Engineer: A tyrosine on one strand of the target meets both helices of this 63-residue minibinder. The target is small ribosomal subunit protein uS9c from Ochrophyta.

The target sequence is: MNNKNQTNSDVYGIGRKKEATAIVYLVPFSEVTSQVNCEVNGQKADSYFQQNFTYLNQITLPLKKVKLEKKYKIIANVKGGGLTGQADSIRLAIARALCKIDKVNFRPILKFEGFLKRDARIKERRKYGLKKARKASQYSKR

The starting binder is: SEKEAYVMRILEEGLELVPIFARQMLKRAKELGSKEDFRRALRMIGEAYDEHMGIVEEEAANQ

Here is the predicted structure of the unmutated complex.
Amino acid sequence: MNNKNQTNSDVYGIGRKKEATAIVYLVPFSEVTSQVNCEVNGQKADSYFQQNFTYLNQITLPLKKVKLEKKYKIIANVKGGGLTGQADSIRLAIARALCKIDKVNFRPILKFEGFLKRDARIKERRKYGLKKARKASQYSKR
Amino acid sequence: SEKEAYVMRILEEGLELVPIFARQMLKRAKELGSKEDFRRALRMIGEAYDEHMGIVEEEAANQ
């Protein structure tokens, strides 16, 4: 039995919320630490979010709920929107990455907590303007 | 049009983010050093590109 209880593969996720897009990369990491091990756009997350710990808490919640907070380093790259939208996008991206690790065990938890929820209101408004969202396969003409 | 501009912004965000992600994956693969590590990095880069292009196509369909 291996004493390390880590995955052997890196995972990534992409999330888009409130005009912000994030790509998040989770690196297996077994260092014991009290600090959030998270980088955003090449900076430590606490520096990037201007010492606003609320954003750090939002970002790390998916990892906490599946009990992997201390097992992964979070490397996020984000563009667009404001800091709130960027933090929301990163949280969604992390939740999607976690589903790639263990969909059977993690997805129900992450869905129940609402971490996989997209901006349905924004999508609904754009659908109303064009009425083509649920017929997307019809755009595959070449 | 403003709908075409919105889709272009999403595309441009991916054109900025995916190369950054790719550089990170290749740097990590170089640190790990095996052929399998490079194959995994290339696979993840391709998947991220495909996933972002899926987002762009979905938004274009919602115009």

Analyst: Every structure and binding effect we discuss is predicted by computation, and none is measured at the bench.

Engineer: What does E13L do in the binder's first helix?

Analyst: Glu13 forms a salt bridge with the target's Arg16, hydrogen-bonds to its Thr21 and rests against its Lys79. The design ranks lower than the start. Leucine keeps only the Lys79 contact, the binder shifts, and its Tyr6 and Ile10 lose target Arg16. A hydrocarbon side chain probably suits this polar patch poorly.

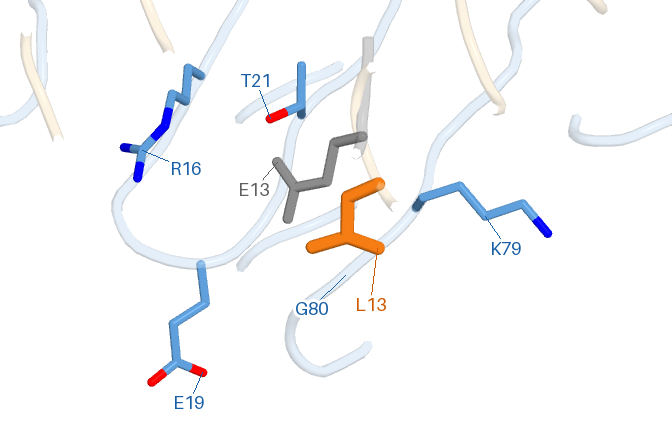
E13L near target Arg16, Thr21 and Lys79, with the old side chain gray, the new one orange and target residues blue. These views use one predicted model apiece and draw its polar contacts as dashes; only those that persist from model to model count as bonds in the text.

Engineer: And A48Y, in the second helix?

Analyst: Ala48 sits against the tyrosine you mention, target Tyr12, and shares a backbone hydrogen bond with it. Predicted affinity falls. Tyr48 reaches target Ile14 and Ile23 but loses Tyr12 as the binder moves, suggesting that the ring is too bulky for such a close approach.

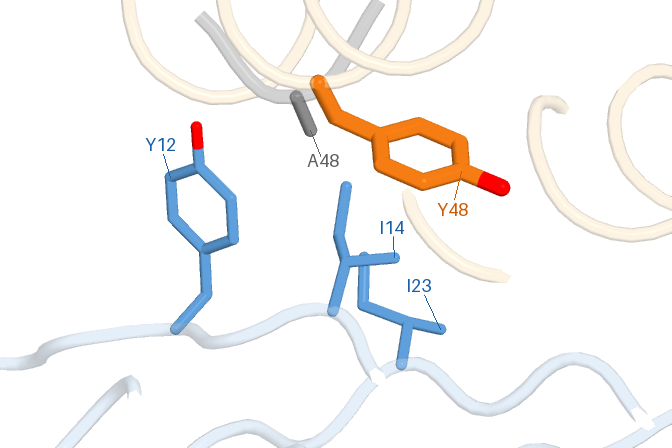
A48Y beside target Tyr12, Ile14 and Ile23.

Engineer: How does A48V compare?

Analyst: It replaces the same alanine against target Tyr12, and ranks about level with the start, which remains the current lead. The binder shifts and the backbone hydrogen bond goes, but valine touches target Tyr12 and Ile23, which may compensate.

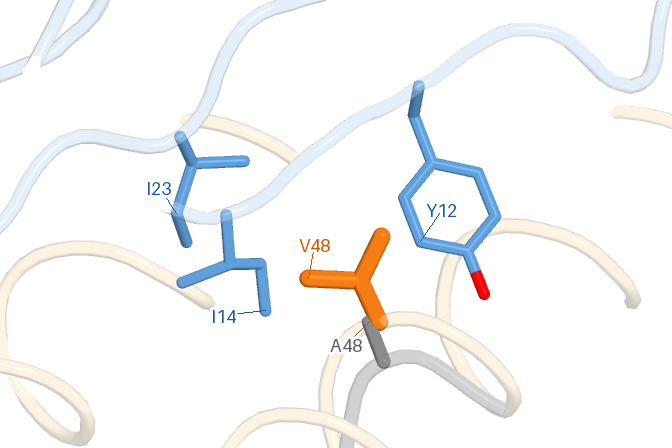
A48V with target Tyr12, Ile14 and Ile23.

Engineer: What about N62L, near the binder's C-terminus?

Analyst: Asn62 only grazes target Arg126. Predicted affinity is essentially unchanged. Leucine lies against target Arg121 and Arg125, and binder Ile55 meets target Ile14, but the added contacts bring no clear benefit, so asparagine stays.

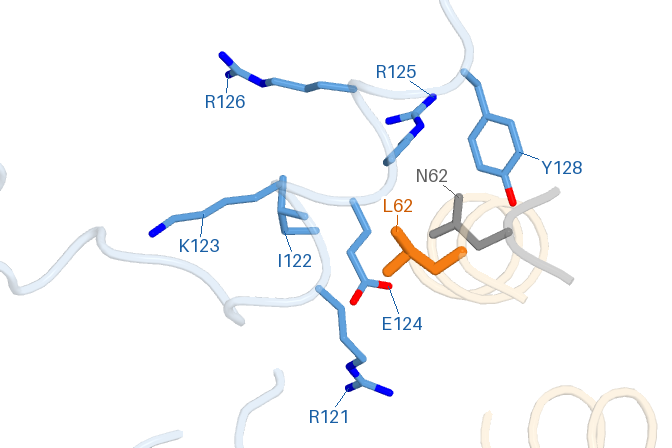
N62L near target Arg121, Arg125 and Arg126.

Engineer: Back in the first helix, what happens with M25S?

Analyst: Met25 leans on target Tyr25. This design is predicted to bind more tightly and becomes the current lead. Serine hardly reaches the ring, but binder Gln24 and Met44 now settle against it. The smaller side chain seems to make room for its neighbors.

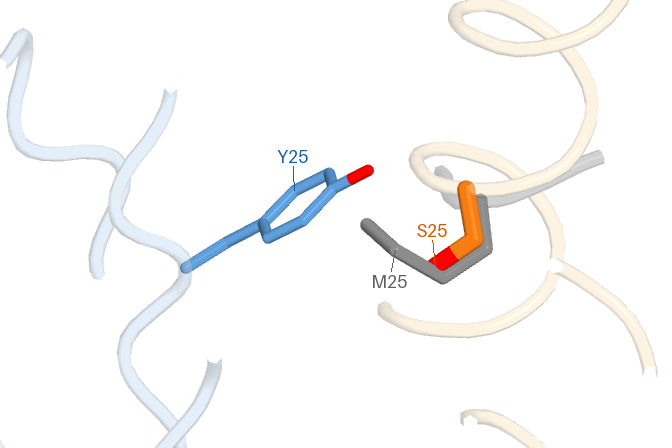
M25S next to target Tyr25.

Engineer: What comes of S25H+N62S?

Analyst: Ser25 just brushes target Tyr25, and Asn62 does the same with target Ile122 and Arg126. The pair ranks far lower and is dropped. No reliable binding arrangement emerges, so there are no new contacts to interpret. Histidine might crowd the tyrosine, but the two effects cannot be separated here.

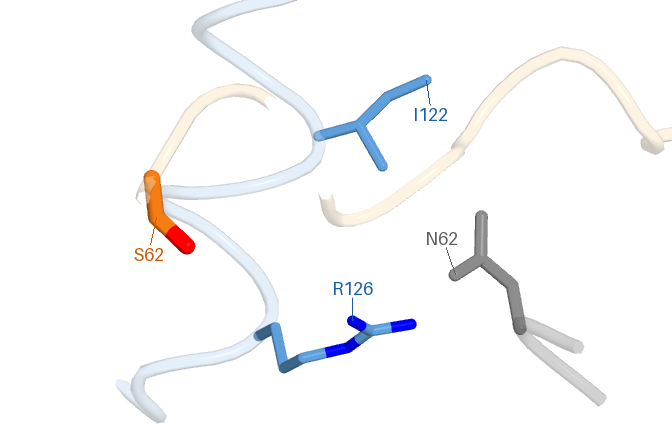
N62S, laid onto the earlier design's pose, near target Ile122 and Arg126.

Engineer: How does R40H fare in the second helix?

Analyst: Arg40 hydrogen-bonds to the backbone of target Asp10, in a loop. The substitution is computed to be favorable and joins M25S in the current lead. Histidine keeps that bond and also rests on target Asn8. The binder shifts, bringing its Met44 to target Val11 and its Glu58 into a salt bridge with target Arg118. A compact ring may fit this loop better than a long, flexible arginine.

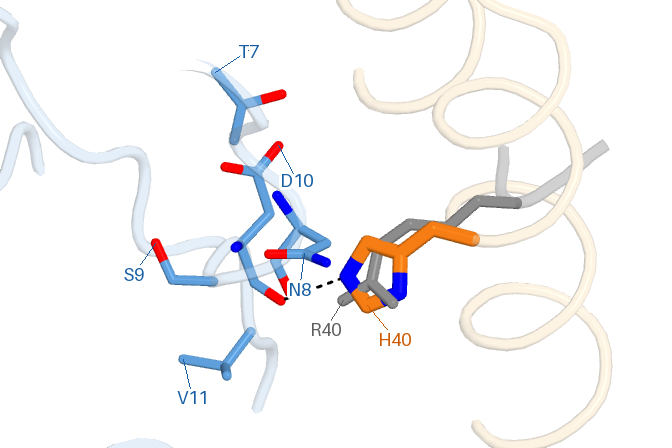
R40H alongside target Asn8, Asp10 and Val11.

Engineer: And N62A on that background?

Analyst: Here Asn62 has no lasting contact with the target. The design is a far poorer predicted binder, and is set aside. It cannot be placed on the target with confidence, and the contacts do not explain why.

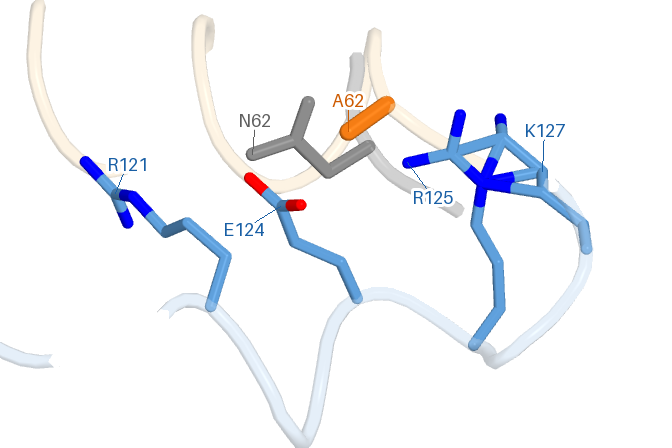
N62A, overlaid on the earlier design's pose, with target Arg121, Glu124, Arg125 and Lys127.

Engineer: What does S25V give?

Analyst: In the current lead, Ser25 now sits against target Tyr25. The ranking hardly moves, and serine is retained. Valine touches the same ring, so the position appears to accept a small side chain whether polar or not.

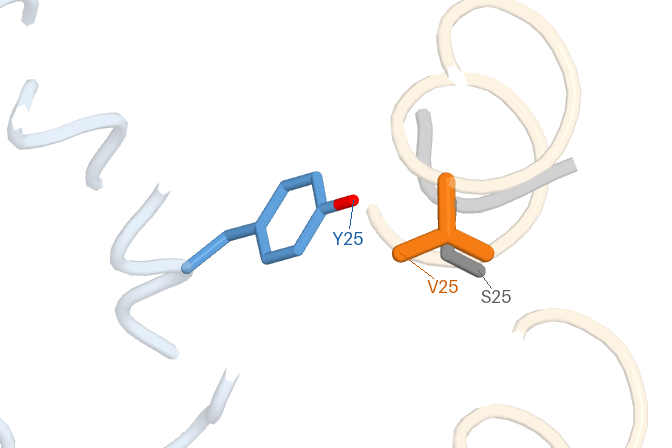
S25V beside target Tyr25.

Engineer: What about E13D+E16R?

Analyst: Both binder glutamates lie against target Lys79, and Glu16 forms a salt bridge with it. Glu13 also bonds to target Arg16 and Thr21. Predicted affinity stays about the same, and the pair is not kept. Both new residues touch Lys79 but lose those polar bonds. A new salt bridge from binder Glu59 to target Arg16 may offset the loss.

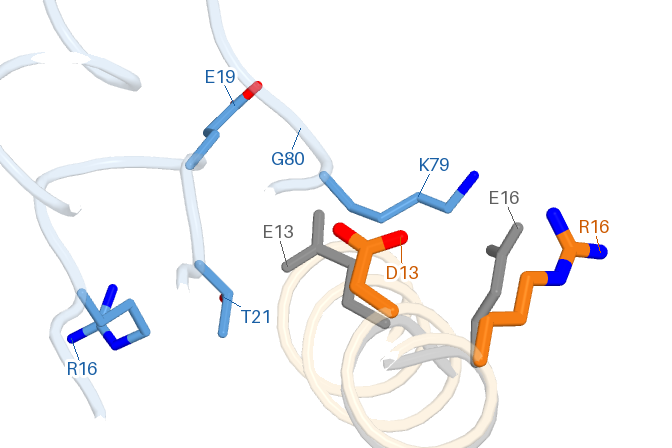
E13D+E16R near target Arg16, Thr21 and Lys79.

Engineer: And E16Q+M44R?

Analyst: Glu16 pairs with target Lys79, while Met44 nestles among target Asp10, Val11, Tyr12 and Tyr25. This design is predicted to bind more weakly, so the current lead stands. Gln16 loses the salt bridge. Arg44 gains one with Asp10 and a hydrogen bond to Tyr25, but leaves Val11, and binder His40 loses its hold on the target loop. The new bonds may not repay that disruption, though either substitution could be responsible.

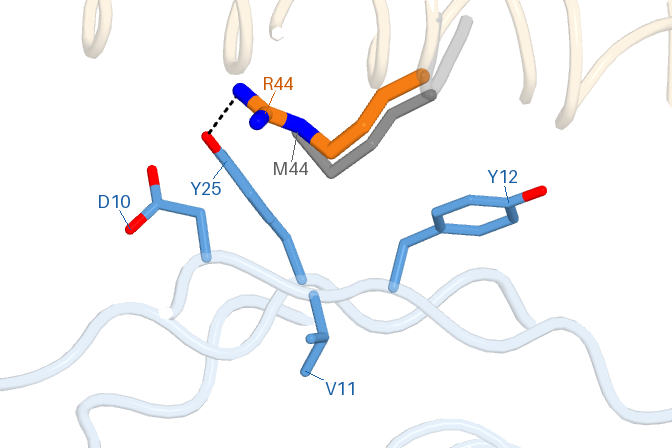
M44R among target Asp10, Val11, Tyr12 and Tyr25.

Engineer: Further along the second helix, what does E51M do?

Analyst: Glu51 hydrogen-bonds to the target's Tyr12, lies against its Ile14 and forms a salt bridge with its Lys100. Predicted affinity falls sharply, and glutamate stays. Methionine keeps only the Ile14 contact, and binder Ser25 comes away from target Tyr25. The likely cost is the carboxylate, which serves both a hydrogen-bond donor and a positive charge.

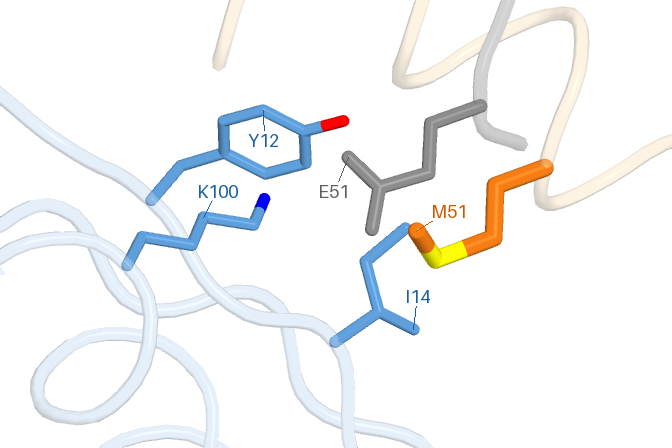
E51M with target Tyr12, Ile14 and Lys100.

Engineer: How about P19A+F38Y, one in each helix?

Analyst: Neither Pro19 nor Phe38 touches the target consistently. The design ranks higher and becomes the current lead. The new residues make no steady contact either. Elsewhere, binder Glu59 gains a salt bridge with target Arg16, while binder Glu13 loses its bonds to target Arg16 and Thr21. Proline lacks the backbone hydrogen that helices use for bonding, so alanine may steady the first helix, but neither substitution is tested alone.

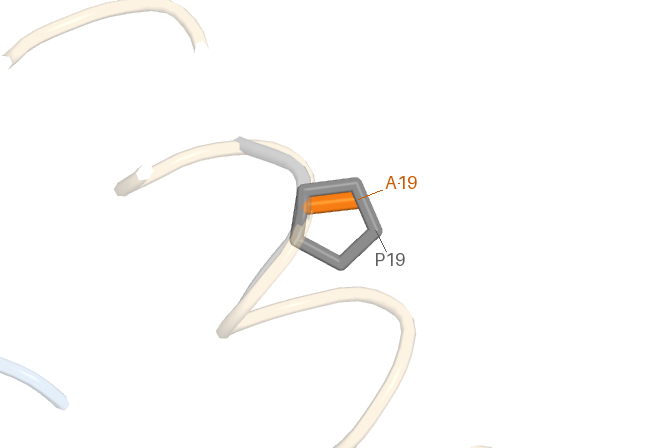
P19A, with no target residue close enough to be drawn.

Engineer: What follows from D37S+N62S?

Analyst: Asp37 skims target Asn8, and Asn62 now rests on target Lys123. The pair is computed to be roughly neutral and is not carried forward. Ser37 contacts Asn8 and shares a backbone hydrogen bond with it, while Ser62 lets go of the target. The effects may cancel, or both may be small. Serine at binder position 62 is at least tolerated in this setting.

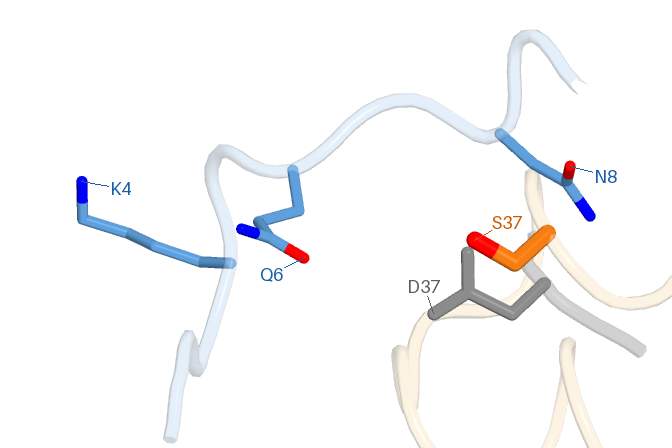
D37S near target Lys4, Gln6 and Asn8.

Engineer: And L32N+H40Y?

Analyst: Leu32, in the first helix, scarcely reaches target Asn8. His40 lies against that residue and hydrogen-bonds to the target backbone at Asn8 and Asp10. The design ranks about even with the current lead, which stays. Both new residues touch target Thr7, and Tyr40 keeps the backbone bonds, though binder Met44 loses target Val11. Either hydrogen-bonding ring seems to suit this loop.

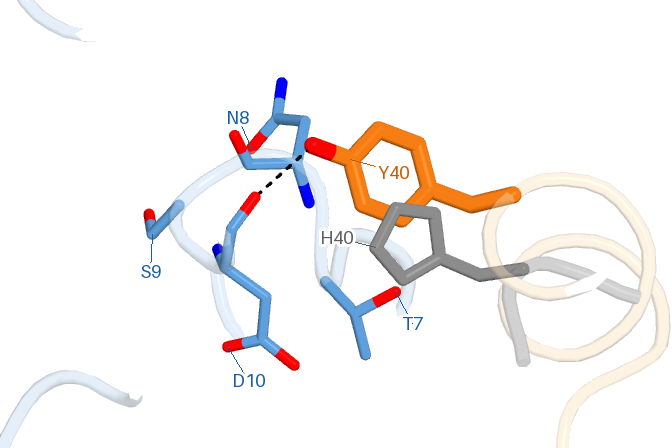
H40Y beside target Thr7, Asn8, Ser9 and Asp10.

Engineer: What does L17F do in the first helix?

Analyst: Leu17 sits among target Thr21, Ile23, Asn77, Val78 and Lys79, on the face of the strands. The substitution is computed to be strongly unfavorable. Phenylalanine touches the same residues, but binder Arg9 loses its salt bridge with target Glu19, and binder Ile10 and Glu16 no longer rest on target Arg16 and Lys79, respectively. The larger, rigid ring probably props the helix away from the surface.

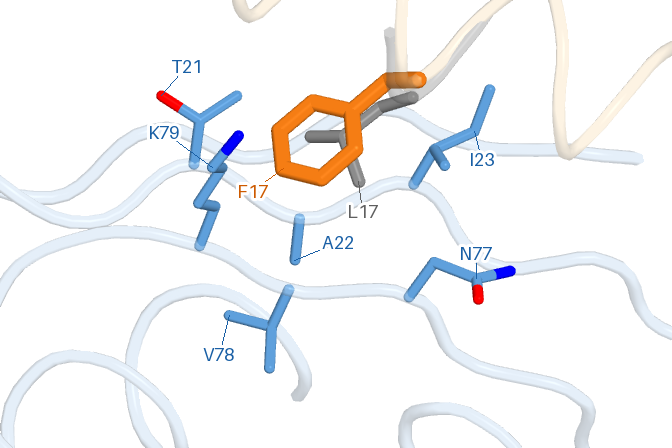
L17F among target Thr21, Ile23, Asn77, Val78 and Lys79.

Engineer: Which design ranks highest overall?

Analyst: The one carrying P19A+M25S+F38Y+R40H. It is a far better predicted binder than the start, and its interface is modelled with confidence.

Its sequence is: SEKEAYVMRILEEGLELVAIFARQSLKRAKELGSKEDYRHALRMIGEAYDEHMGIVEEEAANQ

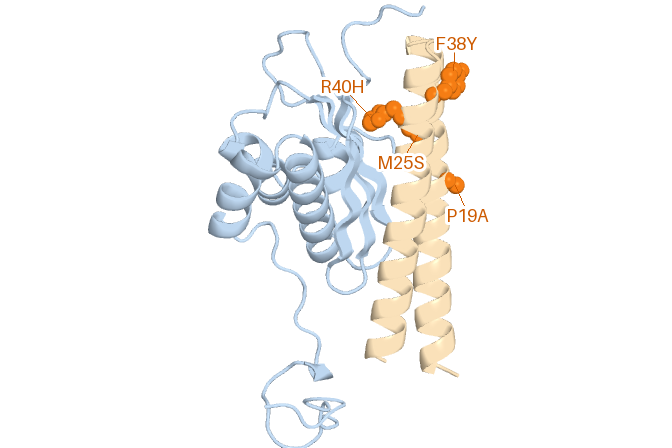
The whole final complex, with the target pale blue, the binder pale orange and side chains that differ from the start as orange spheres.

Engineer: So what does this target want from a binder?

Analyst: The predictions favor closely fitted nonpolar side chains across the target's strands. On the binder, that means leucine at 17, a small residue at 48 and methionine at 44, although Met44 is only varied in a pair. Binder Phe21 also covers target Tyr12, Ile23 and Tyr25, but no design tests it.

Around that core, they favor glutamate at binder position 51, facing target Tyr12 and Lys100, a small side chain at 25 beside target Tyr25, and a hydrogen-bonding ring at 40 for the target loop. Acidic binder residues face target Arg16, Lys79 and Arg118, with some freedom in which salt bridges form. Away from the interface, binder Ala19 and Tyr38 are favored together.

The predictions argue against aromatic bulk at binder positions 17 and 48, and against nonpolar replacements for Glu13 or Glu51. Binder Asn62 responds inconsistently to substitution, so keeping it is the cautious choice.